# Shaping a minibinder against Cystatin J

The target is Cystatin J from Cyanea capillata, or a domain of it: LLPGGIRRMTDEEIQNDEILLTGVEFAVDKYNSDTNSRLIATNVISATVQVVAGFKYNALIELRPRLCVQDPKTKIATCPLRMNLPTKCSFTFLYQSWVPQKYSMLSTKCLRA

The starting design is a minibinder of 66 residues: NPGPDSAAARELRRLYEEAPSERERRALARLIRRAIRRGGEPEDFERALRRYRLLYGQLAAEEAAR

The predicted pose of the binder on its target:
């Protein structure tokens, strides 16, 4: 039995859940700030949602250097391979519509040790 | 609104025209249509472009690595 009603989201739900996707942007921005990094999310591998006082999400995200994805002239193929290898991070964050900041980060676990 | 195209709208159109696969083309079409439904302002297209990269940026990275 899933504790607290944790539910795995379908791909369709992930693509259309604006609260989740805004939360992923928040999580990546905070991660970049905390680690002095310039990464962007390039795939939501999976996500769960739990209804608590608000919504608690866990999202497994592939991250890549911003310069390898967002600069049209430096397309990903022109970045060194070691710079274009994805980092995978599991972010857990809470959304509460009544709190002014809305989002808070609960945990970050990245697979690169 | 007859105003000039935003940079984000132009980039989305370029990505759509140059899409290497039907999957990417359909995803871009859906995001563009959603931006237009939301009002079609520059901010709507900027959000669509961020969503495309967030959800489908892996595909561009994989193709570029070939």
């Amino acid at each position: 039995l899933l504790p607290g009603g944790i539910r795995r989201m379908t791909d369709e739900e992930i693509q259309n859940d604006e609260i989740l996707l805004t939360g992923v942007e928040f999580a990546v921005d905070k991660y970049n700030s905390d680690t002095n990094s310039r990464l962007i999310a390039t795939n939501v591998i999976s996500a769960t949602v739990q209804v608590v006082a608000g919504f608690k999400y866990n999202a497994l995200i592939e991250l890549r250097p911003r310069l390898c994805v967002q600069d049209p002239k430096t397309k990903i193929a022109t970045c060194p391979l070691r710079m274009n290898l994805p980092t995978k991070c599991s972010f857990t964050f809470l959304y509460q519509s009544w709190v002014p900041q809305k989002y808070s980060m609960l945990s970050t676990k990245c697979l690169r040790a | 609104n007859p105003g000039p195209d935003s940079a984000a709208a132009r980039e989305l159109r370029r990505l759509y025209e140059e899409a290497p696969s039907e999957r990417e083309r359909r995803a871009l079409a859906r995001l563009i249509r959603r931006a237009i439904r939301r009002g079609g302002e520059p901010e709507d297209f900027e959000r669509a472009l961020r969503r495309y990269r967030l959800l489908y940026g892996q595909l561009a990275a994989e193709e570029a690595a070939r």

The site on the target spans a helical stretch and neighbouring strands. The helical part offers acidic Glu18 and Glu25, polar Gln15 and Asn16, and nonpolar Leu21 and Val24, while the strands contribute Thr42, Asn43 and Glu62. The binder meets this surface mainly through its third helix, with its second helix alongside.

All structures and binding effects here are computed rather than measured, and they may be mistaken. Each design is made from, and compared with, the best one so far, called the reference.

## 1. Arginine in place of Gln58

Gln58, in the binder's third helix, rests against the target's Thr42, Asn43 and Glu62, and its backbone hydrogen-bonds to that of Thr42. With arginine here, predicted binding is about the same, and the starting design remains the reference. Arginine keeps the backbone bond but lies only against Thr42, forming no salt bridge to Glu62.

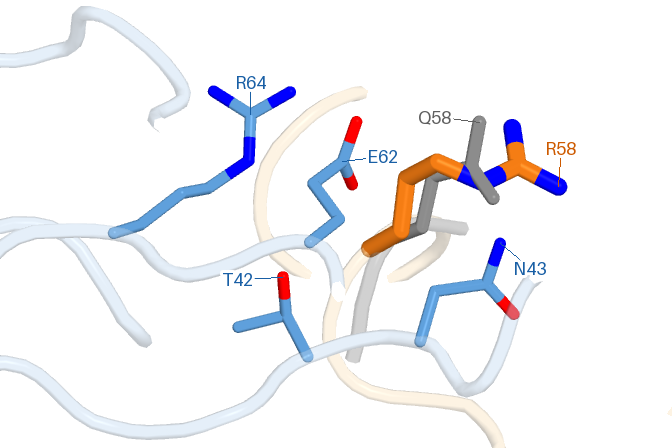
Arginine (orange) in place of the binder's Gln58 (gray), with target residues Thr42, Asn43, Glu62 and Arg64 in blue. Each close-up shows one of several predicted models, with close polar atoms joined by dashes; some don't hold up in repeat predictions, and the text doesn't count them.

## 2. Phenylalanine in place of Tyr56

Tyr56, also in the third helix, only grazes the target's Gln15 and Thr42. Removing its hydroxyl leaves predicted binding essentially unchanged, and the mutation is set aside. Phenylalanine grazes the same residues, which suggests that the hydroxyl contributes little.

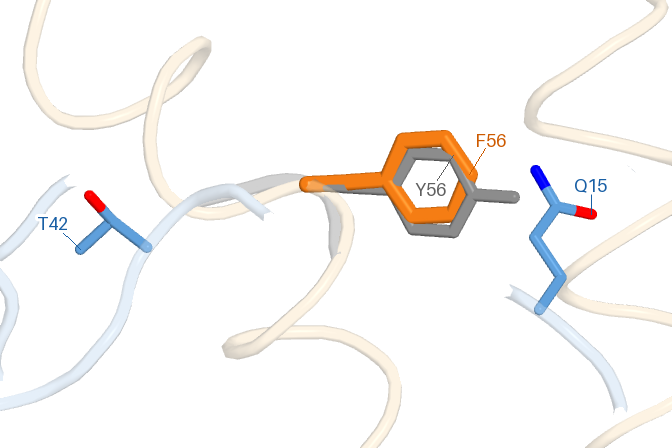
Phenylalanine in place of Tyr56, beside the target's Gln15 and Thr42.

## 3. Tyrosine in place of Leu55

The binder's Leu55 reaches from the third helix to nestle against the target's Gln15 and Leu21. Tyrosine is predicted to weaken binding greatly, so leucine stays. The complex no longer has a reliably modelled arrangement. A rigid ring may be too bulky for this space, and a hydroxyl is costly to bury without a partner.

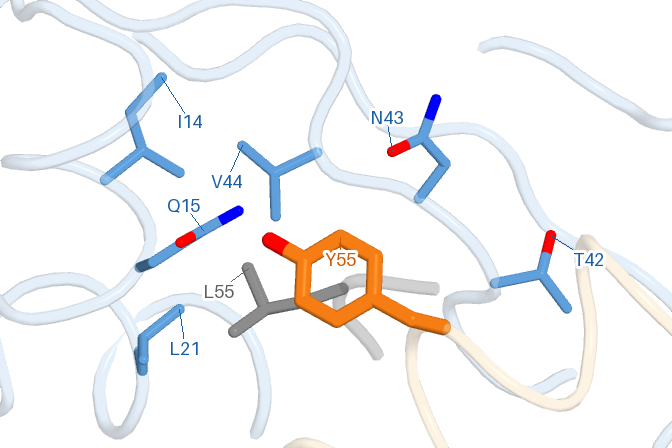
Tyrosine in place of Leu55, among the target's Ile14, Gln15, Leu21, Thr42, Asn43 and Val44.

## 4. Phenylalanine in place of Leu55

This mutation offers a ring without a hydroxyl where leucine meets the target's Gln15 and Leu21. Predicted binding is far weaker, and the reference stands. The binder's placement is again uncertain. Since both aromatic residues fare alike, size or shape is a likelier cause than polarity.

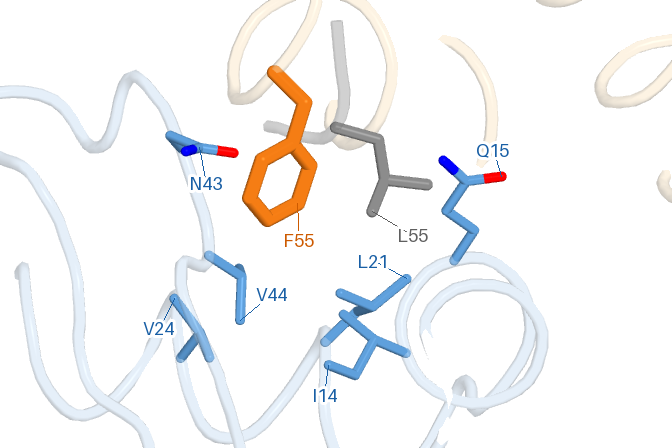
Phenylalanine in place of Leu55, among the target's Ile14, Gln15, Leu21, Val24, Asn43 and Val44.

## 5. Serine in place of Arg30, leucine in place of Gln58

Arg30, in the binder's second helix, brushes the target's Gln15 and Asn16, while Gln58 lies on the target's Thr42, Asn43 and Glu62. The design is predicted to bind far worse, and neither mutation is kept. There is no dependable structure from which to read contacts, and the loss cannot be assigned to either mutation alone.

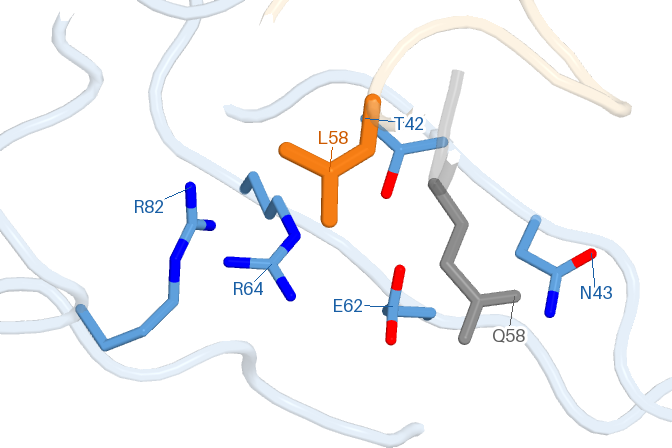
Leucine in place of Gln58, with the target's Thr42, Asn43, Glu62, Arg64 and Arg82.

## 6. Histidine in place of Arg51, phenylalanine in place of Tyr56

From the binder's third helix, Arg51 forms salt bridges with the target's Glu18 and Glu25, hydrogen-bonds to Thr22 and leans on Leu21. The binder's Tyr56 skims the target's Gln15 and Thr42. The modelled interface improves greatly, and this design becomes the reference with both mutations.

His51 sits against the target's Leu21 and Glu25 and hydrogen-bonds to Glu25. The binder's Arg30 now settles against the target's Asn16, and its Arg34 trades a hydrogen bond to Asn16 for contact with Glu18. Because Phe56 alone makes no difference in design 2, histidine is the likely source of the gain, although the two may cooperate. A compact ring may fit the target's helix better than a long, flexible arginine, even at the price of salt bridges.

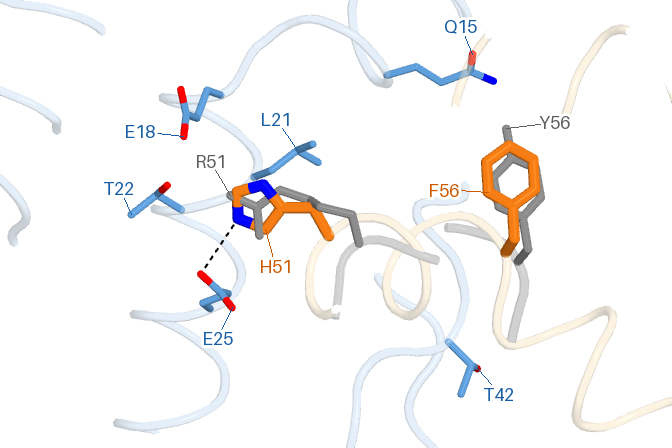
Histidine in place of Arg51 and phenylalanine in place of Tyr56, with the target's Gln15, Glu18, Leu21, Thr22, Glu25 and Thr42.

## 7. Lysine in place of Gln58

In the new reference, the binder's Gln58 holds only its backbone hydrogen bond to the target's Thr42. Predicted binding is stronger with lysine, which is carried forward. Lys58 keeps that bond, extends along the target's Thr42, Asn43 and Glu62, and forms a salt bridge with Glu62. The added packing and charge pairing plausibly outweigh repulsion from the target's nearby Arg64, though they need not be the only way to fill this position.

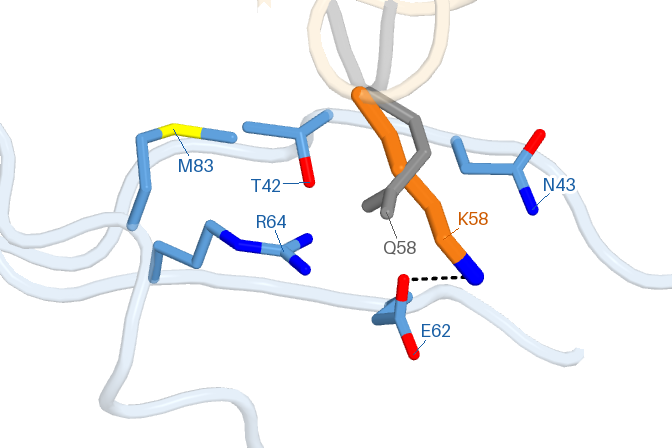
Lysine in place of Gln58, with the target's Thr42, Asn43, Glu62, Arg64 and Met83.

## 8. Alanine in place of both Leu54 and Glu63

Both residues belong to the binder's third helix. Leu54 presses on the target's Val24 and shares a backbone hydrogen bond with Asn43, whereas Glu63 has no lasting contact with the target. The modelled interface deteriorates sharply, and the design is dropped. No trustworthy bound arrangement emerges. Loss of leucine's nonpolar contact is the more natural explanation, but neither mutation is tested separately.

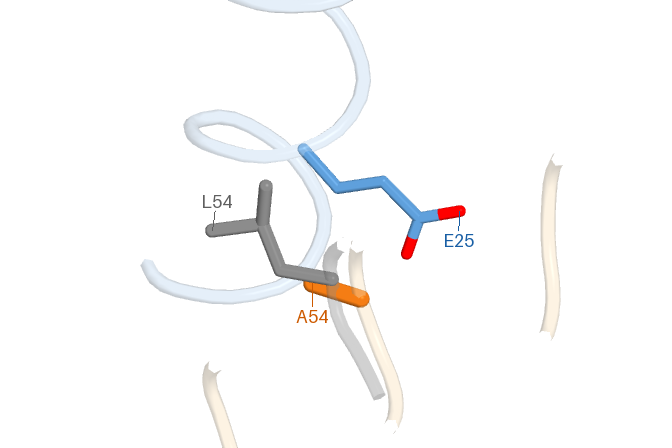
Alanine in place of Leu54, with the previous binder overlaid on the new pose and the target's Glu25 drawn.

## 9. Lysine in place of Arg23

Arg23, in the binder's second helix, makes only glancing contact with the target's Asp11 and Gln15. The design is predicted to bind about as well as the reference, which keeps its arginine. Lys23 forms a salt bridge with Asp11, and the binder's Arg53 reaches the target's Val69 and Gln70. Such peripheral contacts may earn little because water competes for them.

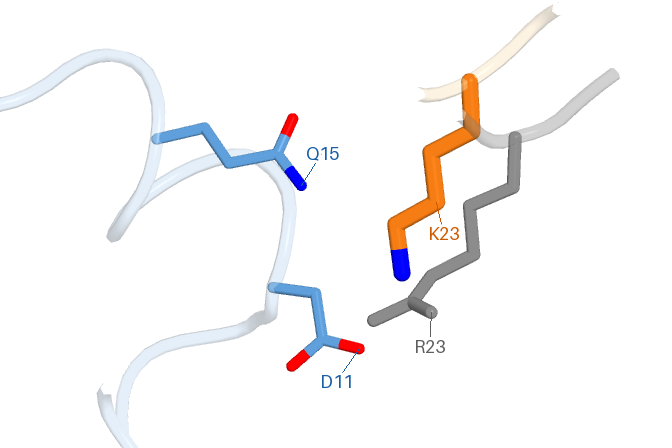
Lysine in place of Arg23, near the target's Asp11 and Gln15.

## 10. Leucine in place of Glu11

Glu11 lies in the binder's first helix and has no steady partner on the target. Predicted binding hardly moves, and the mutation is not retained. Leucine likewise stays clear of the target. Elsewhere some contacts appear and others vanish, including the salt bridge from the binder's Lys58 to the target's Glu62, so individual modelled contacts deserve cautious reading.

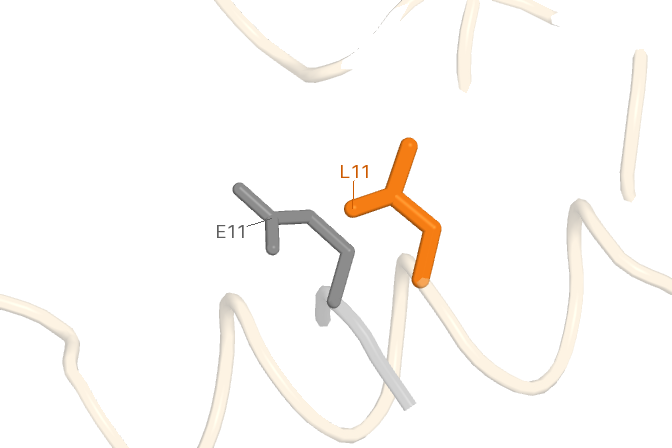
Leucine in place of the binder's Glu11, with no target residue near enough to be drawn.

## 11. Leucine in place of Lys58

The binder's Lys58 pairs with the target's Glu62, lies along Thr42 and Asn43, and bonds to the Thr42 backbone. With leucine, the modelled interface is about as good as before, and lysine stays. Leu58 gives up those contacts and merely brushes the target's Arg64 and Gln70. New contacts may compensate: the backbone of the binder's Gly57 bonds to Arg64, and its Leu59 meets the target's Arg64 and Cys68.

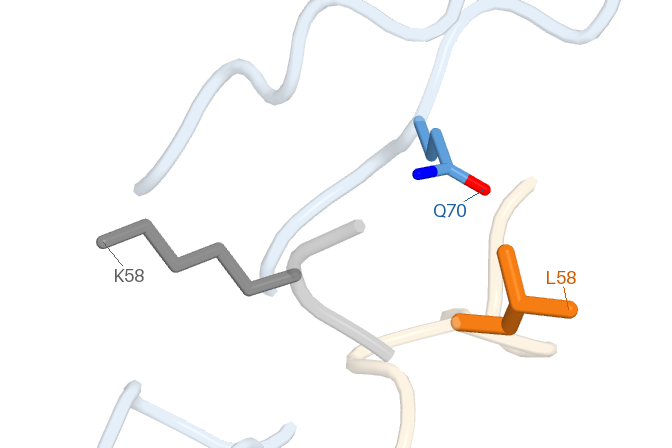
Leucine in place of Lys58, with the previous binder overlaid on the new pose and the target's Gln70 drawn.

## 12. Leucine in place of Arg30

In the current reference, the binder's Arg30 hydrogen-bonds to the target's Gln15 and Asn16 and rests on Asn16. Predicted binding is probably weaker with leucine, and the reference is unchanged. Leu30 scarcely reaches Asn16. Losing the hydrogen bonds may cost something, but the contacts alone do not establish a cause.

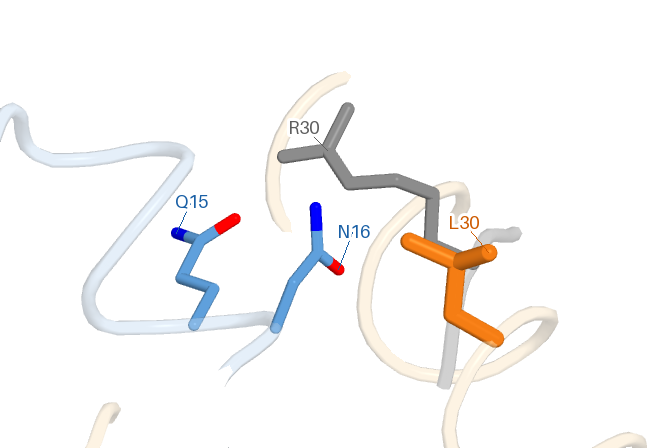
Leucine in place of Arg30, beside the target's Gln15 and Asn16.

## 13. Arginine in place of His51, phenylalanine in place of Leu55

The binder's His51 engages the target's Leu21 and Glu25, and its Leu55, a helical turn away, engages Gln15 and Leu21. Together the mutations are predicted to weaken binding severely, and both are discarded. The binder cannot be placed with confidence. This agrees with designs 4 and 6, although the share of each mutation is unknown.

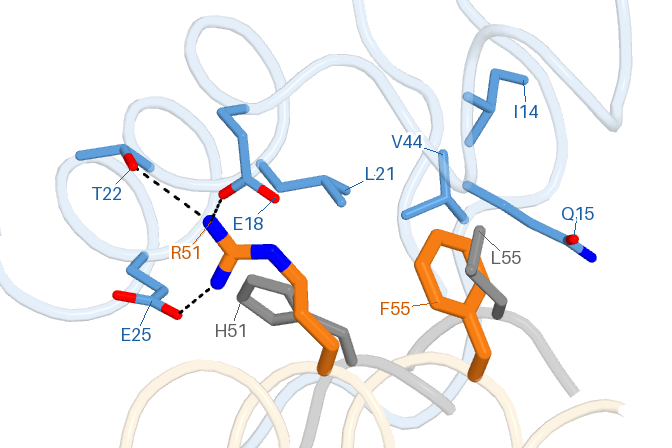
Arginine in place of His51 and phenylalanine in place of Leu55, with the target's Ile14, Gln15, Glu18, Leu21, Thr22, Glu25 and Val44.

## 14. Valine in place of Arg30

A short, branched side chain replaces the binder arginine that hydrogen-bonds to the target's Gln15 and Asn16. The design is predicted to bind slightly better and becomes the reference. Val30 only grazes Asn16, while the binder's Arg23 takes up a hydrogen bond to Gln15. A smaller residue may let the second helix settle differently, but valine and leucine make the same faint contact, so their difference remains largely unexplained.

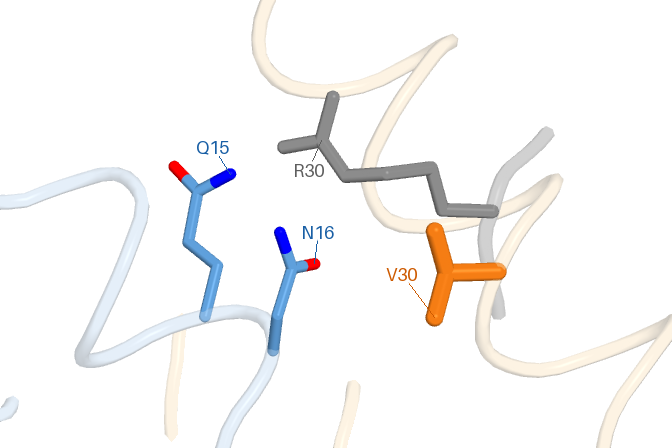
Valine in place of Arg30, beside the target's Gln15 and Asn16.

## 15. Valine in place of Ala27, arginine in place of Val30

On the binder's second helix, Ala27 lightly touches the target's Gln15, and Val30 its Asn16. The modelled interface deteriorates, so neither mutation is adopted.

Val27 now presses on Gln15, and Arg30 bonds to Asn16 and forms a salt bridge with the target's Glu12. However, the binder shifts: its His51 loses packing against the target's Glu25, and its Lys58 loses the backbone bond to Thr42. The local gains seem to come at the expense of the third helix, perhaps because of the added bulk at position 27, though that mutation is not tested alone.

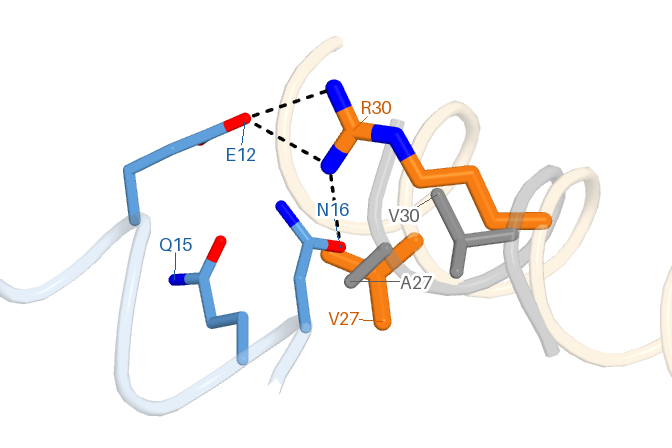
Valine in place of Ala27 and arginine in place of Val30, with the target's Glu12, Gln15 and Asn16.

## 16. Arginine in place of Lys58

The binder's Lys58 lies against the target's Asn43 and Glu62, with a salt bridge to Glu62 and a backbone bond to Thr42. Arginine leaves predicted binding much as it is, and lysine is retained. Arg58 preserves both the salt bridge and the backbone bond, so the two basic residues appear interchangeable in this setting.

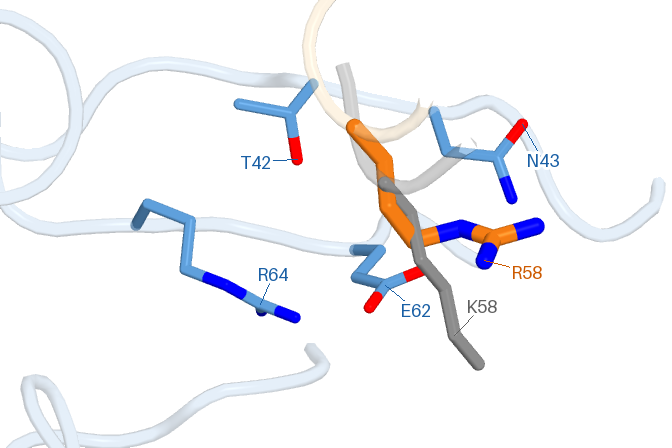
Arginine in place of Lys58, with the target's Thr42, Asn43, Glu62 and Arg64.

## The resulting binder

The best design overall is design 14: NPGPDSAAARELRRLYEEAPSERERRALAVLIRRAIRRGGEPEDFERALRHYRLLFGKLAAEEAAR

It carries valine in place of Arg30, histidine in place of Arg51, phenylalanine in place of Tyr56 and lysine in place of Gln58. Its predicted binding is far stronger than that of the starting design, and its interface is modelled with confidence.

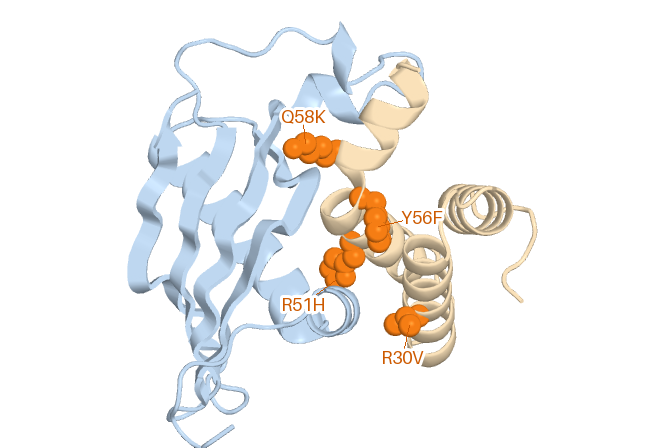
The whole final complex, with the target in pale blue, the binder in pale orange and the side chains that differ from the start as orange spheres.

## What the target wants from a binder

The predictions favor a helix that fits closely over the target's Leu21 and Val24. Binder positions 51, 54 and 55 carry this contact: histidine at 51, which also hydrogen-bonds to the target's Glu25, and leucines at 54 and 55. The same helix is anchored by backbone hydrogen bonds, from its Leu54 to the target's Asn43 and from its Gly57 and Lys58 to the target's Thr42.

Around this core, basic binder residues meet the target's acids: Arg26 with Glu12, Arg34 and Arg38 with Glu18, Arg50 with Glu25, and Lys58 with Glu62. Binder position 58 is fairly tolerant once His51 and Phe56 are present, since lysine outperforms glutamine but arginine and leucine do about as well as lysine. Valine has a slight edge at position 30, and the single mutations tried at 11, 23 and 56 matter little.

The predictions argue most clearly against aromatic rings at binder position 55. On the less direct evidence of paired mutations, they also discourage arginine at 51, alanine at 54 and extra bulk at 27. An added salt bridge does not by itself bring stronger predicted binding, and a well-seated third helix appears to count for more.